Mutating an antibody Fv against a Scopulibacillus biotin/lipoyl-containing protein

The target was a biotin/lipoyl-containing protein from Scopulibacillus: MHIREIITKRWGEIEILTSPIFGTIEEVIVKGNSVKEFDPLFIIRNEQGALEKITAGLNGIIELLNVKKGDKVVPGTVLAHFKNVYFGK

The starting Fv, with VH and VL each numbered sequentially, was: VH: EVQLVESGGGLVQPGGSLRLSCAASGFTFSNYFMTWVRQAPGKGLEWVSVIFLGGKTKYADSVKGRFTISRHNSKNTLFLQMNSLRAEDTAVYYCARGPFGPNLDVWGQGTTVTVSS VL: DIQMTQSPSSLSASVGDRVTITCRASQSVDMLLNWYQQKPGKAPKLLIFAASRLQTGAPSRFSGSGSGTDFTLTISSLQPEDFATYYCQQFDSDPIITFGQGTKLEIK

The predicted pose of the binder on its target:
């Protein structure tokens, strides 16, 4: 299974997680609202039919999930609203 | 059939207010980005505002503080409240939806706002 | 804020010609670039999304290419109904949505 990092976009106070690829949401695997770098968030079936695991690129909080299983996505599709949070050592 | 219909345009004096409506049908309205784009006579397209699924909003600098975008998901309606109108706000105002982001795949036919003395 | 510049601002061409319109972003927008067609008195129509993906229902003579800062819309064989103004639009940077100034295409 291919692994691909989610793309975070920041527009002022708005932070969103966006799809890096074309496809269909196969699974929403994010649990709870707290996210650590490398956590799996989504599985997307790409246009060739292969599954790609979409992982977090940053630590943070999911404020809202924008997609569900079966939703079609393109590069730039908003998958979630997100807030970057630094976790201290 | 997917359809967006704008209303509420008209003639208004500088400093006045106007509220535009956009009635949506044929799709699950609450699942879409909604956007206002305007076009002054003989000019190009200018983005005005966007409202995200979670209710967060963004505005062009030219309208920030004067315009307010909102939506009533249960009524399938998008709004633009326009206050402190200026002559440069004269335009056709379009509402548009983005199925997966700001790729605006369905547009209304527009409603005309004219701001003049 | 990101600037989107289209070239040319206008052009005339004959039916059957291959037409190329360019759009340049002042900073990279990756492939998050759309193209719209607008006929006089009508709302814009989405033609191309994600730089190169043809919208459902758009004629196959339209194609898009590019990534980063330089993008091209091509009409492989110009038809009379292609008389319109064409806009590029980004959605990667602040402001979240920016249109190019438009390219007016006239048919000789």
């Amino acid at each position: 299974m291919h692994i691909r990092e989610i793309i975070t976009k920041r527009w002022g106070e708005i932070e969103i997680l966006t799809s890096p690829i074309f496809g269909t949401i196969e699974e929403v695997i994010v649990k709870g609202n707290s996210v650590k770098e490398f956590d799996p968030l989504f599985i997307i079936r790409n246009e060739q039919g292969a599954l790609e695991k979409i992982t977090a690129g940053l630590n943070g909080i999911i404020e809202l999930l924008n997609v569900k299983k079966g939703d079609k996505v393109v590069p730039g599709t908003v998958l979630a609203h997100f807030k970057n949070v630094y976790f201290g050592k | 059939e997917v359809q967006l219909v704008e209303s509420g345009g008209g003639l208004v004096q500088p400093g006045g207010s106007l509220r535009l409506s956009c009635a949506a049908s044929g799709f699950t309205f609450s699942n879409y980005f909604m956007t206002w784009v305007r076009q002054a006579p003989g000019k190009g397209l200018e983005w005005v505002s966007v409202i995200f699924l979670g209710g967060k909003t963004k505005y062009a600098d030219s309208v920030k503080g004067r315009f307010t975008i909102s939506r009533h998901n249960s009524k399938n309606t998008l709004f633009l409240q326009m206050n402190s109108l200026r002559a440069e706000d004269t335009a056709v105002y379009y509402c548009a939806r983005g199925p997966f982001g700001p790729n605006l795949d369905v547009w209304g036919q527009g409603t005309t706002v004219t701001v003049s003395s | 804020d990101i600037q989107m510049t289209q070239s040319p601002s206008s052009l005339s061409a004959s039916v059957g010609d291959r037409v190329t319109i360019t759009c340049r972003a002042s900073q990279s927008v990756d492939m998050l670039l759309n193209w719209y067609q607008q006929k006089p008195g009508k709302a814009p129509k989405l033609l191309i999304f994600a730089a190169s993906r043809l919208q459902t229902g758009a004629p196959s003579r339209f194609s898009g290419s590019g990534s980063g800062t330089d993008f091209t819309l091509t009409i492989s064989s110009l038809q009379p109904e292609d008389f319109a103004t064409y806009y590029c639009q980004q959605f990667d940077s602040d402001p979240i949505i920016t249109f190019g100034q438009g390219t007016k295409l006239e048919i000789k």

All structures and binding changes described here were predicted by computer, and none was measured in the lab.

1. With the starting design as the incumbent, the first variant was VL F91E/D92T. In CDR-L3, F91 grazed target W11, P75 and G76, while D92 formed a salt bridge with target K9. The predicted effect was strongly negative, and the Fv could no longer be placed reliably. Putting a carboxylate beside nonpolar groups and removing a charge pair could each have been costly.

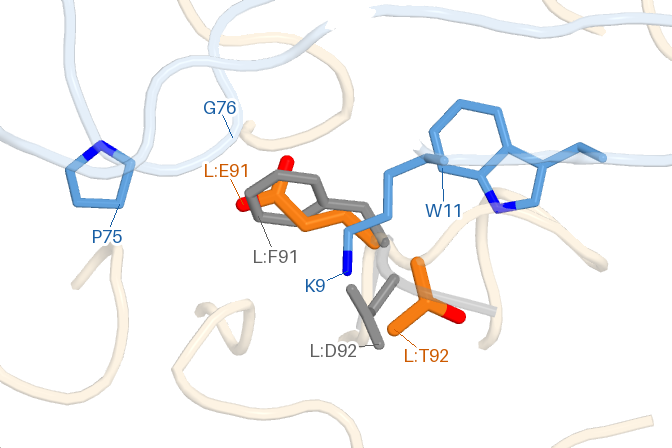
VL F91E/D92T laid onto the incumbent's pose, with old side chains in gray, new ones in orange and target K9, W11, P75 and G76 in blue. Only one of the repeated predictions is pictured each time, with dashes for its possible hydrogen bonds; the description keeps to bonds found in a majority of the models.

2. VL L32W enlarged a CDR-L1 leucine that rested against target P75 and G76. This had a negative predicted effect. No dependable binding geometry emerged, so it is only an inference that leucine suited this loop better than a bulky indole.

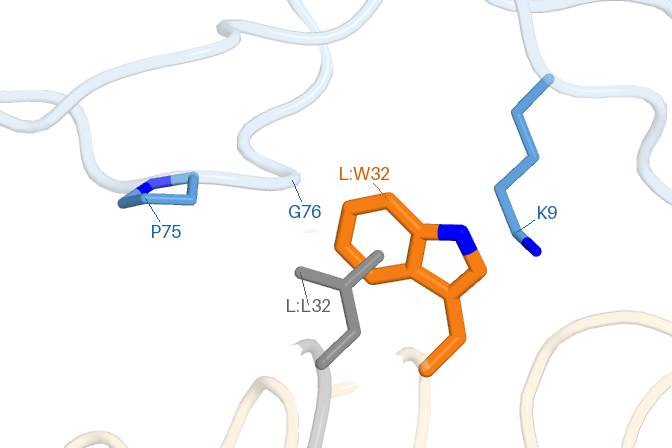
VL L32W beside target K9, P75 and G76.

3. In VL I96Y, tyrosine replaced a CDR-L3 isoleucine in contact with target W11. The predicted effect was neutral, and the incumbent stayed. Y96 still lay against W11, and VL M31 picked up target F22. The position apparently tolerated a ring without profiting from it.

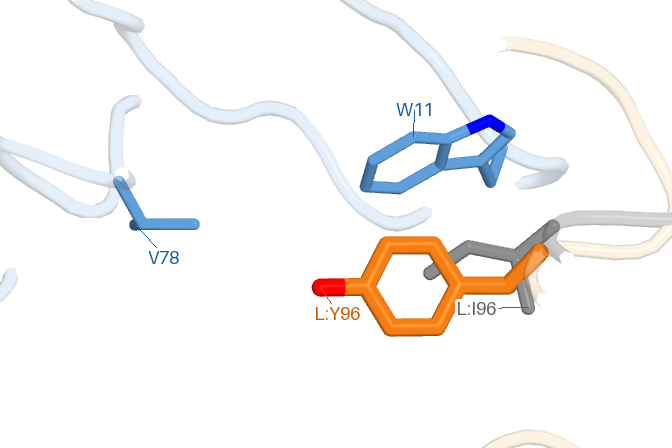
VL I96Y with target W11 and V78.

4. VL F49W altered a framework residue that only brushed target F22 and V74. The effect on predicted binding was negative. The complex was too uncertain for contacts to be read, but the larger ring may have been hard to accommodate here.

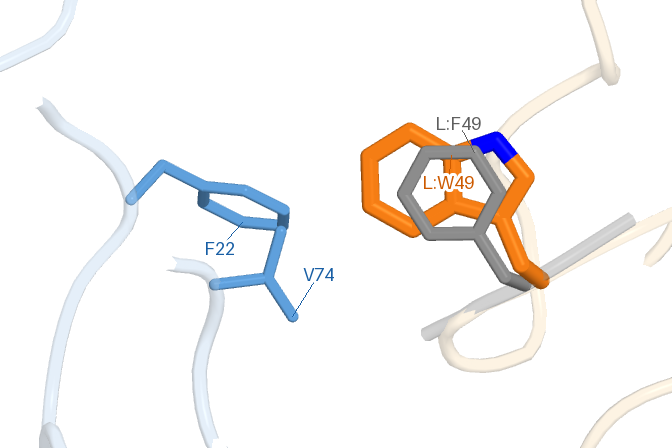
VL F49W near target F22 and V74.

5. VL R53F/I96V changed both the CDR-L2 arginine, which lay against target F22 and paired with E47, and the isoleucine beside target W11. The pair had a negative predicted effect and left the binding mode unresolved. Phenylalanine cannot replace a salt bridge and valine has less reach than isoleucine, so either mutation could have been responsible.

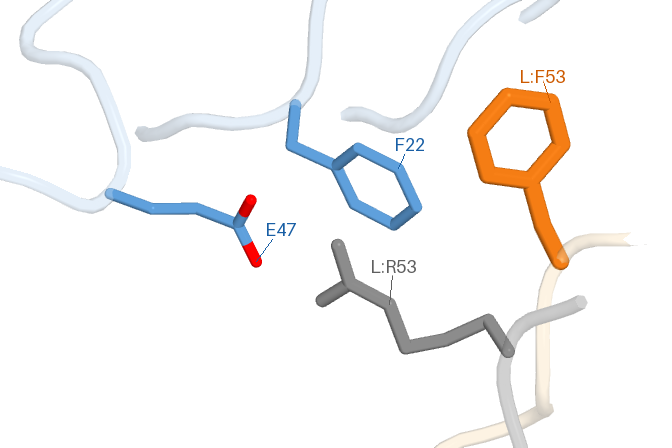
VL R53F with target F22 and E47.

6. Next came VH F100Q/VL F91Y. F100, in CDR-H3, contacted target T77 and shared a backbone hydrogen bond with V78, while F91 made only glancing contact with target W11, P75 and G76. The predicted effect was positive, and this variant became the incumbent. Q100 stayed against T77, although the V78 bond was not seen in this model, and Y91 hydrogen-bonded to the backbone of P75. Adding a hydroxyl plausibly gave a loosely engaged ring a specific anchor, but neither mutation was tested alone.

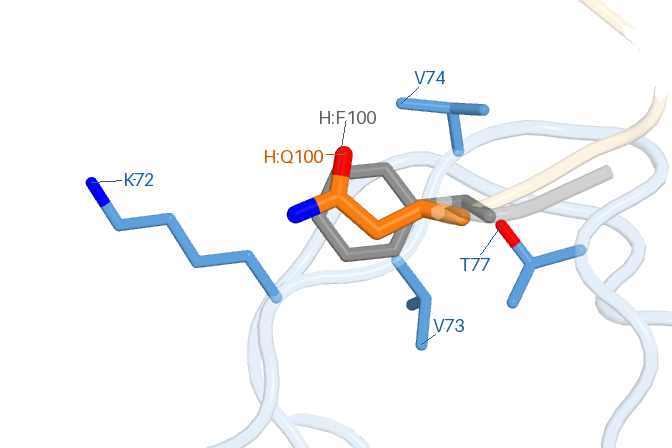
VH F100Q alongside target K72, V73, V74 and T77.

7. VH N103Y replaced a CDR-H3 asparagine that had no consistent contact with the target. Its predicted effect was positive, and it was carried forward with VH Q100 and VL Y91. The tyrosine reached target V74, and VL M31 gained contact with target F22. Here the gain belonged to a single mutation, probably because the ring covered a hydrophobic side chain that the short, polar asparagine had not engaged.

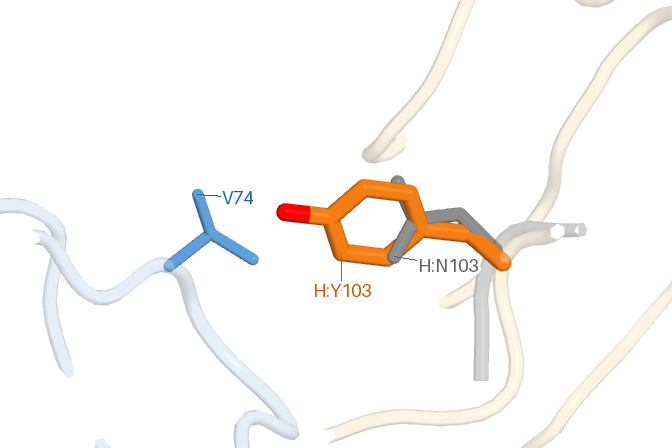
VH N103Y and target V74.

8. VH K56Y/VL Y91I removed a CDR-H2 lysine that ran along target I14 and formed a salt bridge with E63, together with the tyrosine bonded to target P75. A large negative effect was predicted. Y56 lay against target H81 instead, and I91 merely skimmed target W11. VH Q100 gained contact with target T77, which it lacked in the current incumbent, and target W11 traded VH K58 for VH P102. The new packing probably could not make up for the lost salt bridge and hydrogen bond.

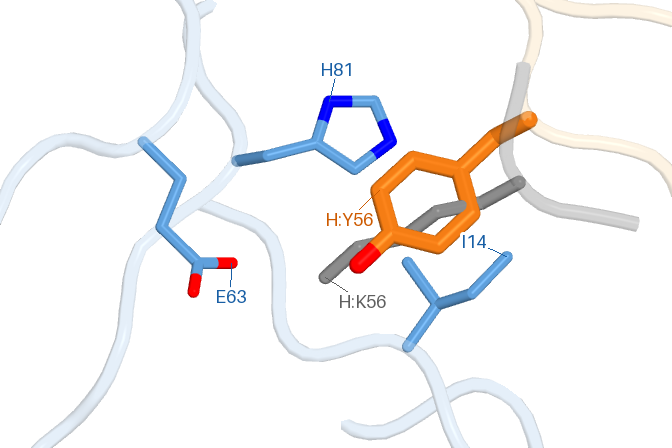
VH K56Y among target I14, E63 and H81.

9. VL R53K/Y91T exchanged the arginine at target F22 and E47 for another cation and shortened the residue bonded to target P75. The predicted effect was strongly negative, with no trustworthy placement of the Fv. Threonine presumably could not span the distance that tyrosine did, and lysine lacks the flat guanidinium that suits both an aromatic neighbor and a carboxylate.

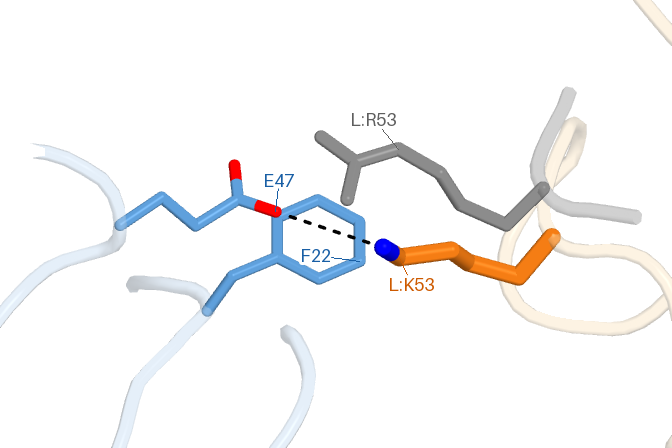
VL R53K next to target F22 and E47.

10. In VH L53W/VL S93I, the CDR-H2 leucine touching target N66 and a CDR-L3 serine at the fringe of target W11 both grew larger. The predicted effect was negative by a wide margin. W53 met target V78 and H81 in place of N66, while I93 found no stable partner. Its neighbor VL D94 lost both its contact with W11 and a hydrogen bond to the backbone of target G12, suggesting that one or both mutations had disturbed the seating of CDR-L3.

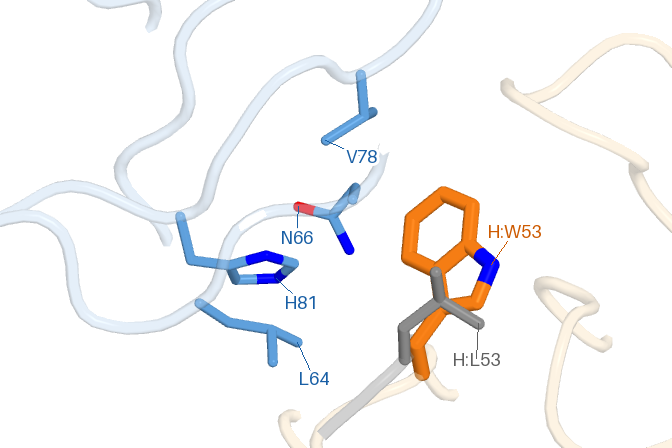
VH L53W with target L64, N66, V78 and H81.

11. VH L53F/VL D92S changed the same leucine at target N66, along with the aspartate that paired with target K9 and made a backbone hydrogen bond to W11. This produced a large negative predicted effect. F53 kept N66 and added target L64, while S92 kept the backbone bond but offered K9 only a neutral hydrogen bond. VH Q100 gained target T77, and VL M31 lost target F22. Losing the charge pair is a plausible cause, though a ring at VH 53 may also have been unfavorable.

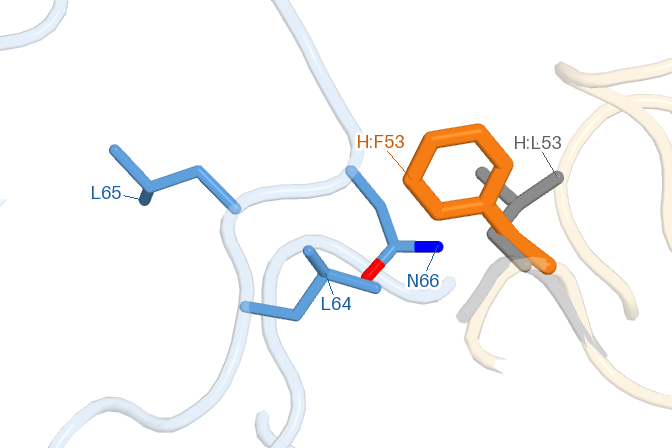
VH L53F beside target L64, L65 and N66.

12. VH P102D/VL R53H replaced a CDR-H3 proline with no persistent target contact and the arginine at target F22 and E47. The effect on modelled binding was strongly negative. Yet D102 touched target V74 and hydrogen-bonded to T77, VH Q100 also met T77, and H53 kept F22 while hydrogen-bonding to E47. The added contacts may have been outweighed by losing the salt bridge, loosening a loop that proline had stiffened, or partly burying an aspartate.

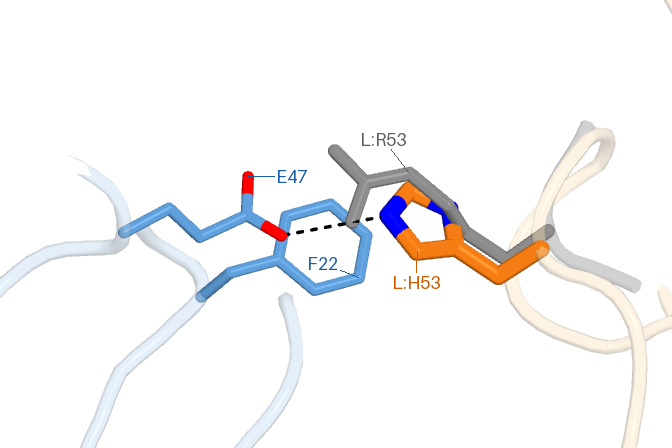
VL R53H with target F22 and E47.

13. VH G54R/Q100N altered a CDR-H2 glycine in marginal contact with target L64 and the glutamine that, in the incumbent, hydrogen-bonded to target D71 and to the backbone of V78. The predicted effect was markedly negative. R54 settled against L64 and N100 retained the backbone bond, but the D71 bond disappeared and VH L53 left target N66. An arginine in place of glycine may have strained the CDR-H2 turn, though its contribution was not isolated.

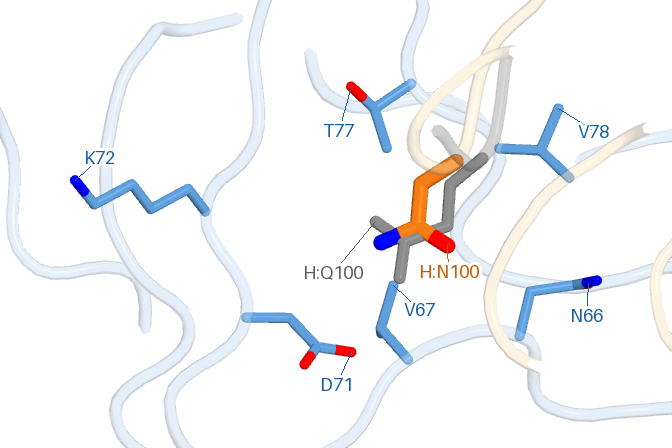
VH Q100N amid target N66, V67, D71, K72, T77 and V78.

14. VH G54M/VL A50M put methionines in place of the glycine near target L64 and the CDR-L2 alanine against target F22. The prediction showed a large negative effect and gave no reliable arrangement of the complex. One or both sites probably needed a small residue, which would agree with the previous variant at VH 54.

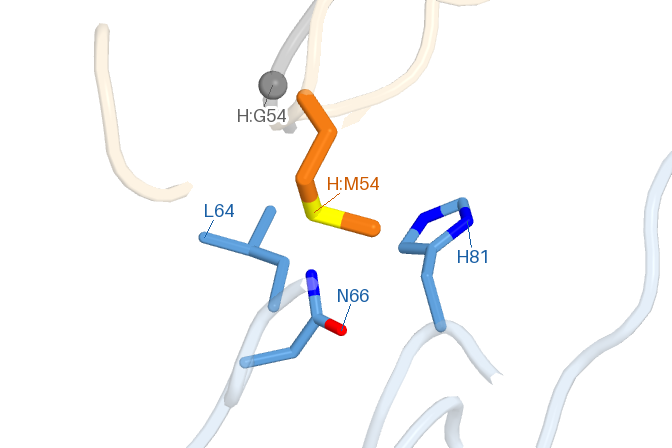
VH G54M laid onto the incumbent's pose, with target L64, N66 and H81.

15. VH F52A/VL M31Y removed a CDR-H2 ring that touched target W11, I14 and H81, and replaced the CDR-L1 methionine lying across target F22 and P75. The predicted effect was negative. A52 held only I14, whereas Y31 kept both partners. VH F33 gained target W11 and I16, and VH L53 moved from target N66 to H81. Meanwhile VH K56 lost its salt bridge to target E63, and VH K58 lost W11. The heavy chain seemed to have resettled around the space left by the ring.

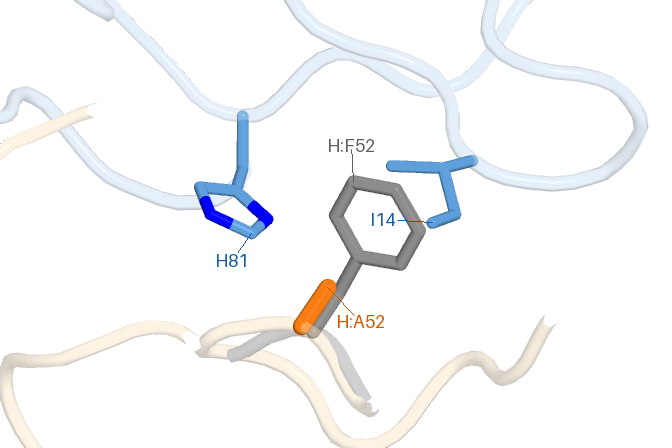
VH F52A near target I14 and H81, with the old binder laid onto the new pose.

16. VH Q100G/VL F49L removed the side chain of the residue bonded to target D71 and V78, and trimmed the framework residue that by now rested on target V74. The predicted effect was positive, making this the new incumbent. G100 gave up D71 but kept the backbone bond to V78, and L49 still covered V74. Elsewhere, VH F33 met V78, VH P102 met target W11, and VH Y103 hydrogen-bonded to target T77. Less bulk at one or both sites may have let the surrounding residues fit more closely, and the D71 bond appeared dispensable.

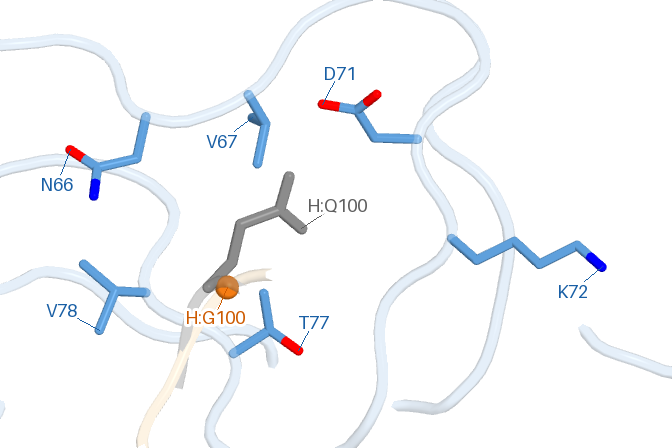
VH Q100G amid target N66, V67, D71, K72, T77 and V78.

17. VH K58A/VL L32W truncated a CDR-H2 lysine lying along target W11 and I14, and again enlarged the leucine at target P75 and G76. Together they had a strongly negative predicted effect. A58 lost steady contact, while W32 kept its partners and also reached target I7 and K9. The lysine's methylenes had probably provided useful hydrophobic cover. L32W had also been unfavorable alone, which its wider contacts here did not explain.

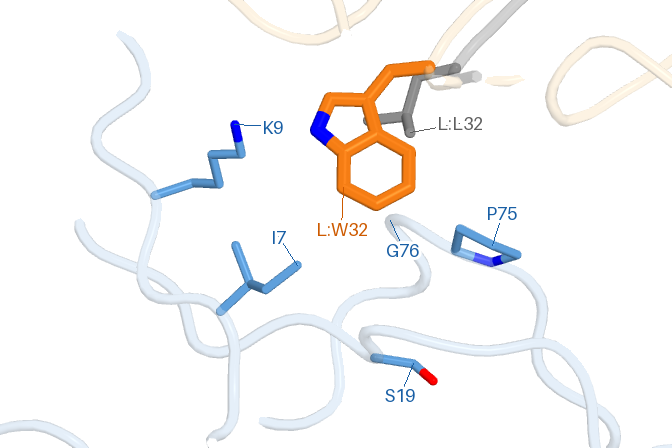
VL L32W with target I7, K9, S19, P75 and G76.

18. VH G100Y/VL D94F placed rings at the glycine bonded to target V78 and at the CDR-L3 aspartate that touched target W11 and hydrogen-bonded to the backbone of G12. The predicted effect was large and negative. Y100 kept the V78 bond and contacted target D71 and T77. F94 lay against target W11 and I16, with a backbone hydrogen bond to W11, and VL P95 also met W11. However, the G12 bond was gone, as were the contacts of VH P102 with W11, VH Y103 with T77 and VL L32 with target G76. The rings seemed to gain their contacts at the expense of the existing fit.

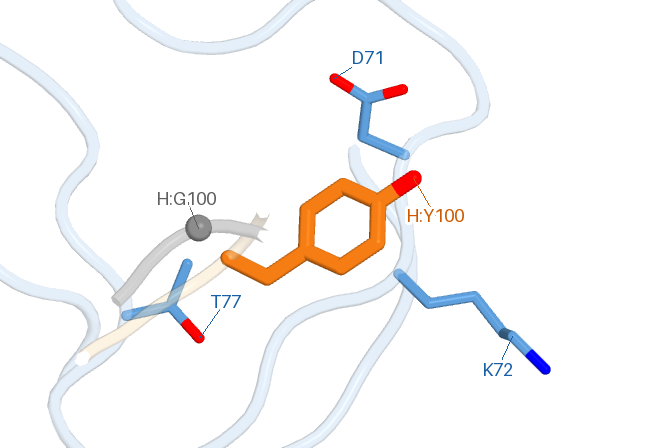
VH G100Y beside target D71, K72 and T77.

The best design overall was variant 16, which carried VH F100G/N103Y and VL F49L/F91Y relative to the start. Its predicted binding was far better than that of the starting Fv, and its interface was modelled with confidence.

Its sequence was: VH: EVQLVESGGGLVQPGGSLRLSCAASGFTFSNYFMTWVRQAPGKGLEWVSVIFLGGKTKYADSVKGRFTISRHNSKNTLFLQMNSLRAEDTAVYYCARGPGGPYLDVWGQGTTVTVSS VL: DIQMTQSPSSLSASVGDRVTITCRASQSVDMLLNWYQQKPGKAPKLLILAASRLQTGAPSRFSGSGSGTDFTLTISSLQPEDFATYYCQQYDSDPIITFGQGTKLEIK

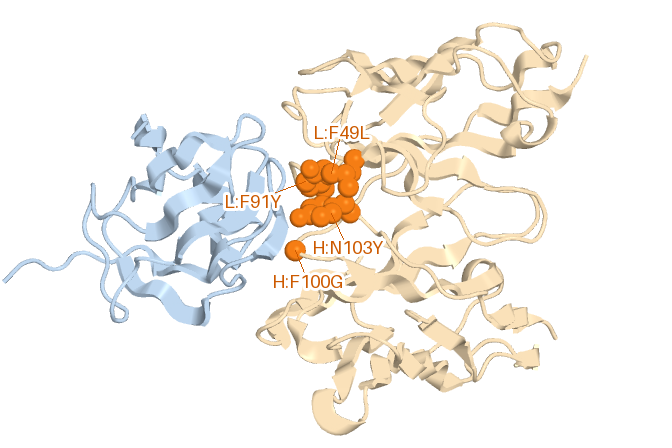
The whole final complex, with the target in pale blue, the binder in pale orange and the side chains that differ from the start as orange spheres.

The predictions favored a binder that followed the target's V74 to V78 loop closely and hydrogen-bonded to its backbone. Tyrosine at VH 103, the only gain traced to a single mutation, covered V74 and bonded to T77. Tyrosine at VL 91 reached the P75 backbone, and glycine sufficed at VH 100 for the main-chain bond to V78. Leucines at VL 32 and VL 49, with VH F33, supplied the nonpolar surface around them. Target W11 and I14 were best covered by the ring of VH F52 and the long side chain of VH K58, with VH P102 and VL I96 also against W11, while target F22 sat against VL M31, A50 and R53.

The favored designs also kept the salt bridges from VH K56 to target E63, VL R53 to target E47 and VL D92 to target K9, and the best had VL D94 bonded to the target G12 backbone. The evidence for these came from paired mutations, so their separate weights remain uncertain. With the same caution, the predictions argued against shortening VH F52, VH K58 or VL Y91, placing long side chains at VH G54 or VL A50, and putting rings at VH 53. Tryptophan at VL 32 or VL 49 was unfavorable even alone. Larger side chains often touched more of the target while lowering predicted binding, and added bulk helped where it came with the existing salt bridges intact.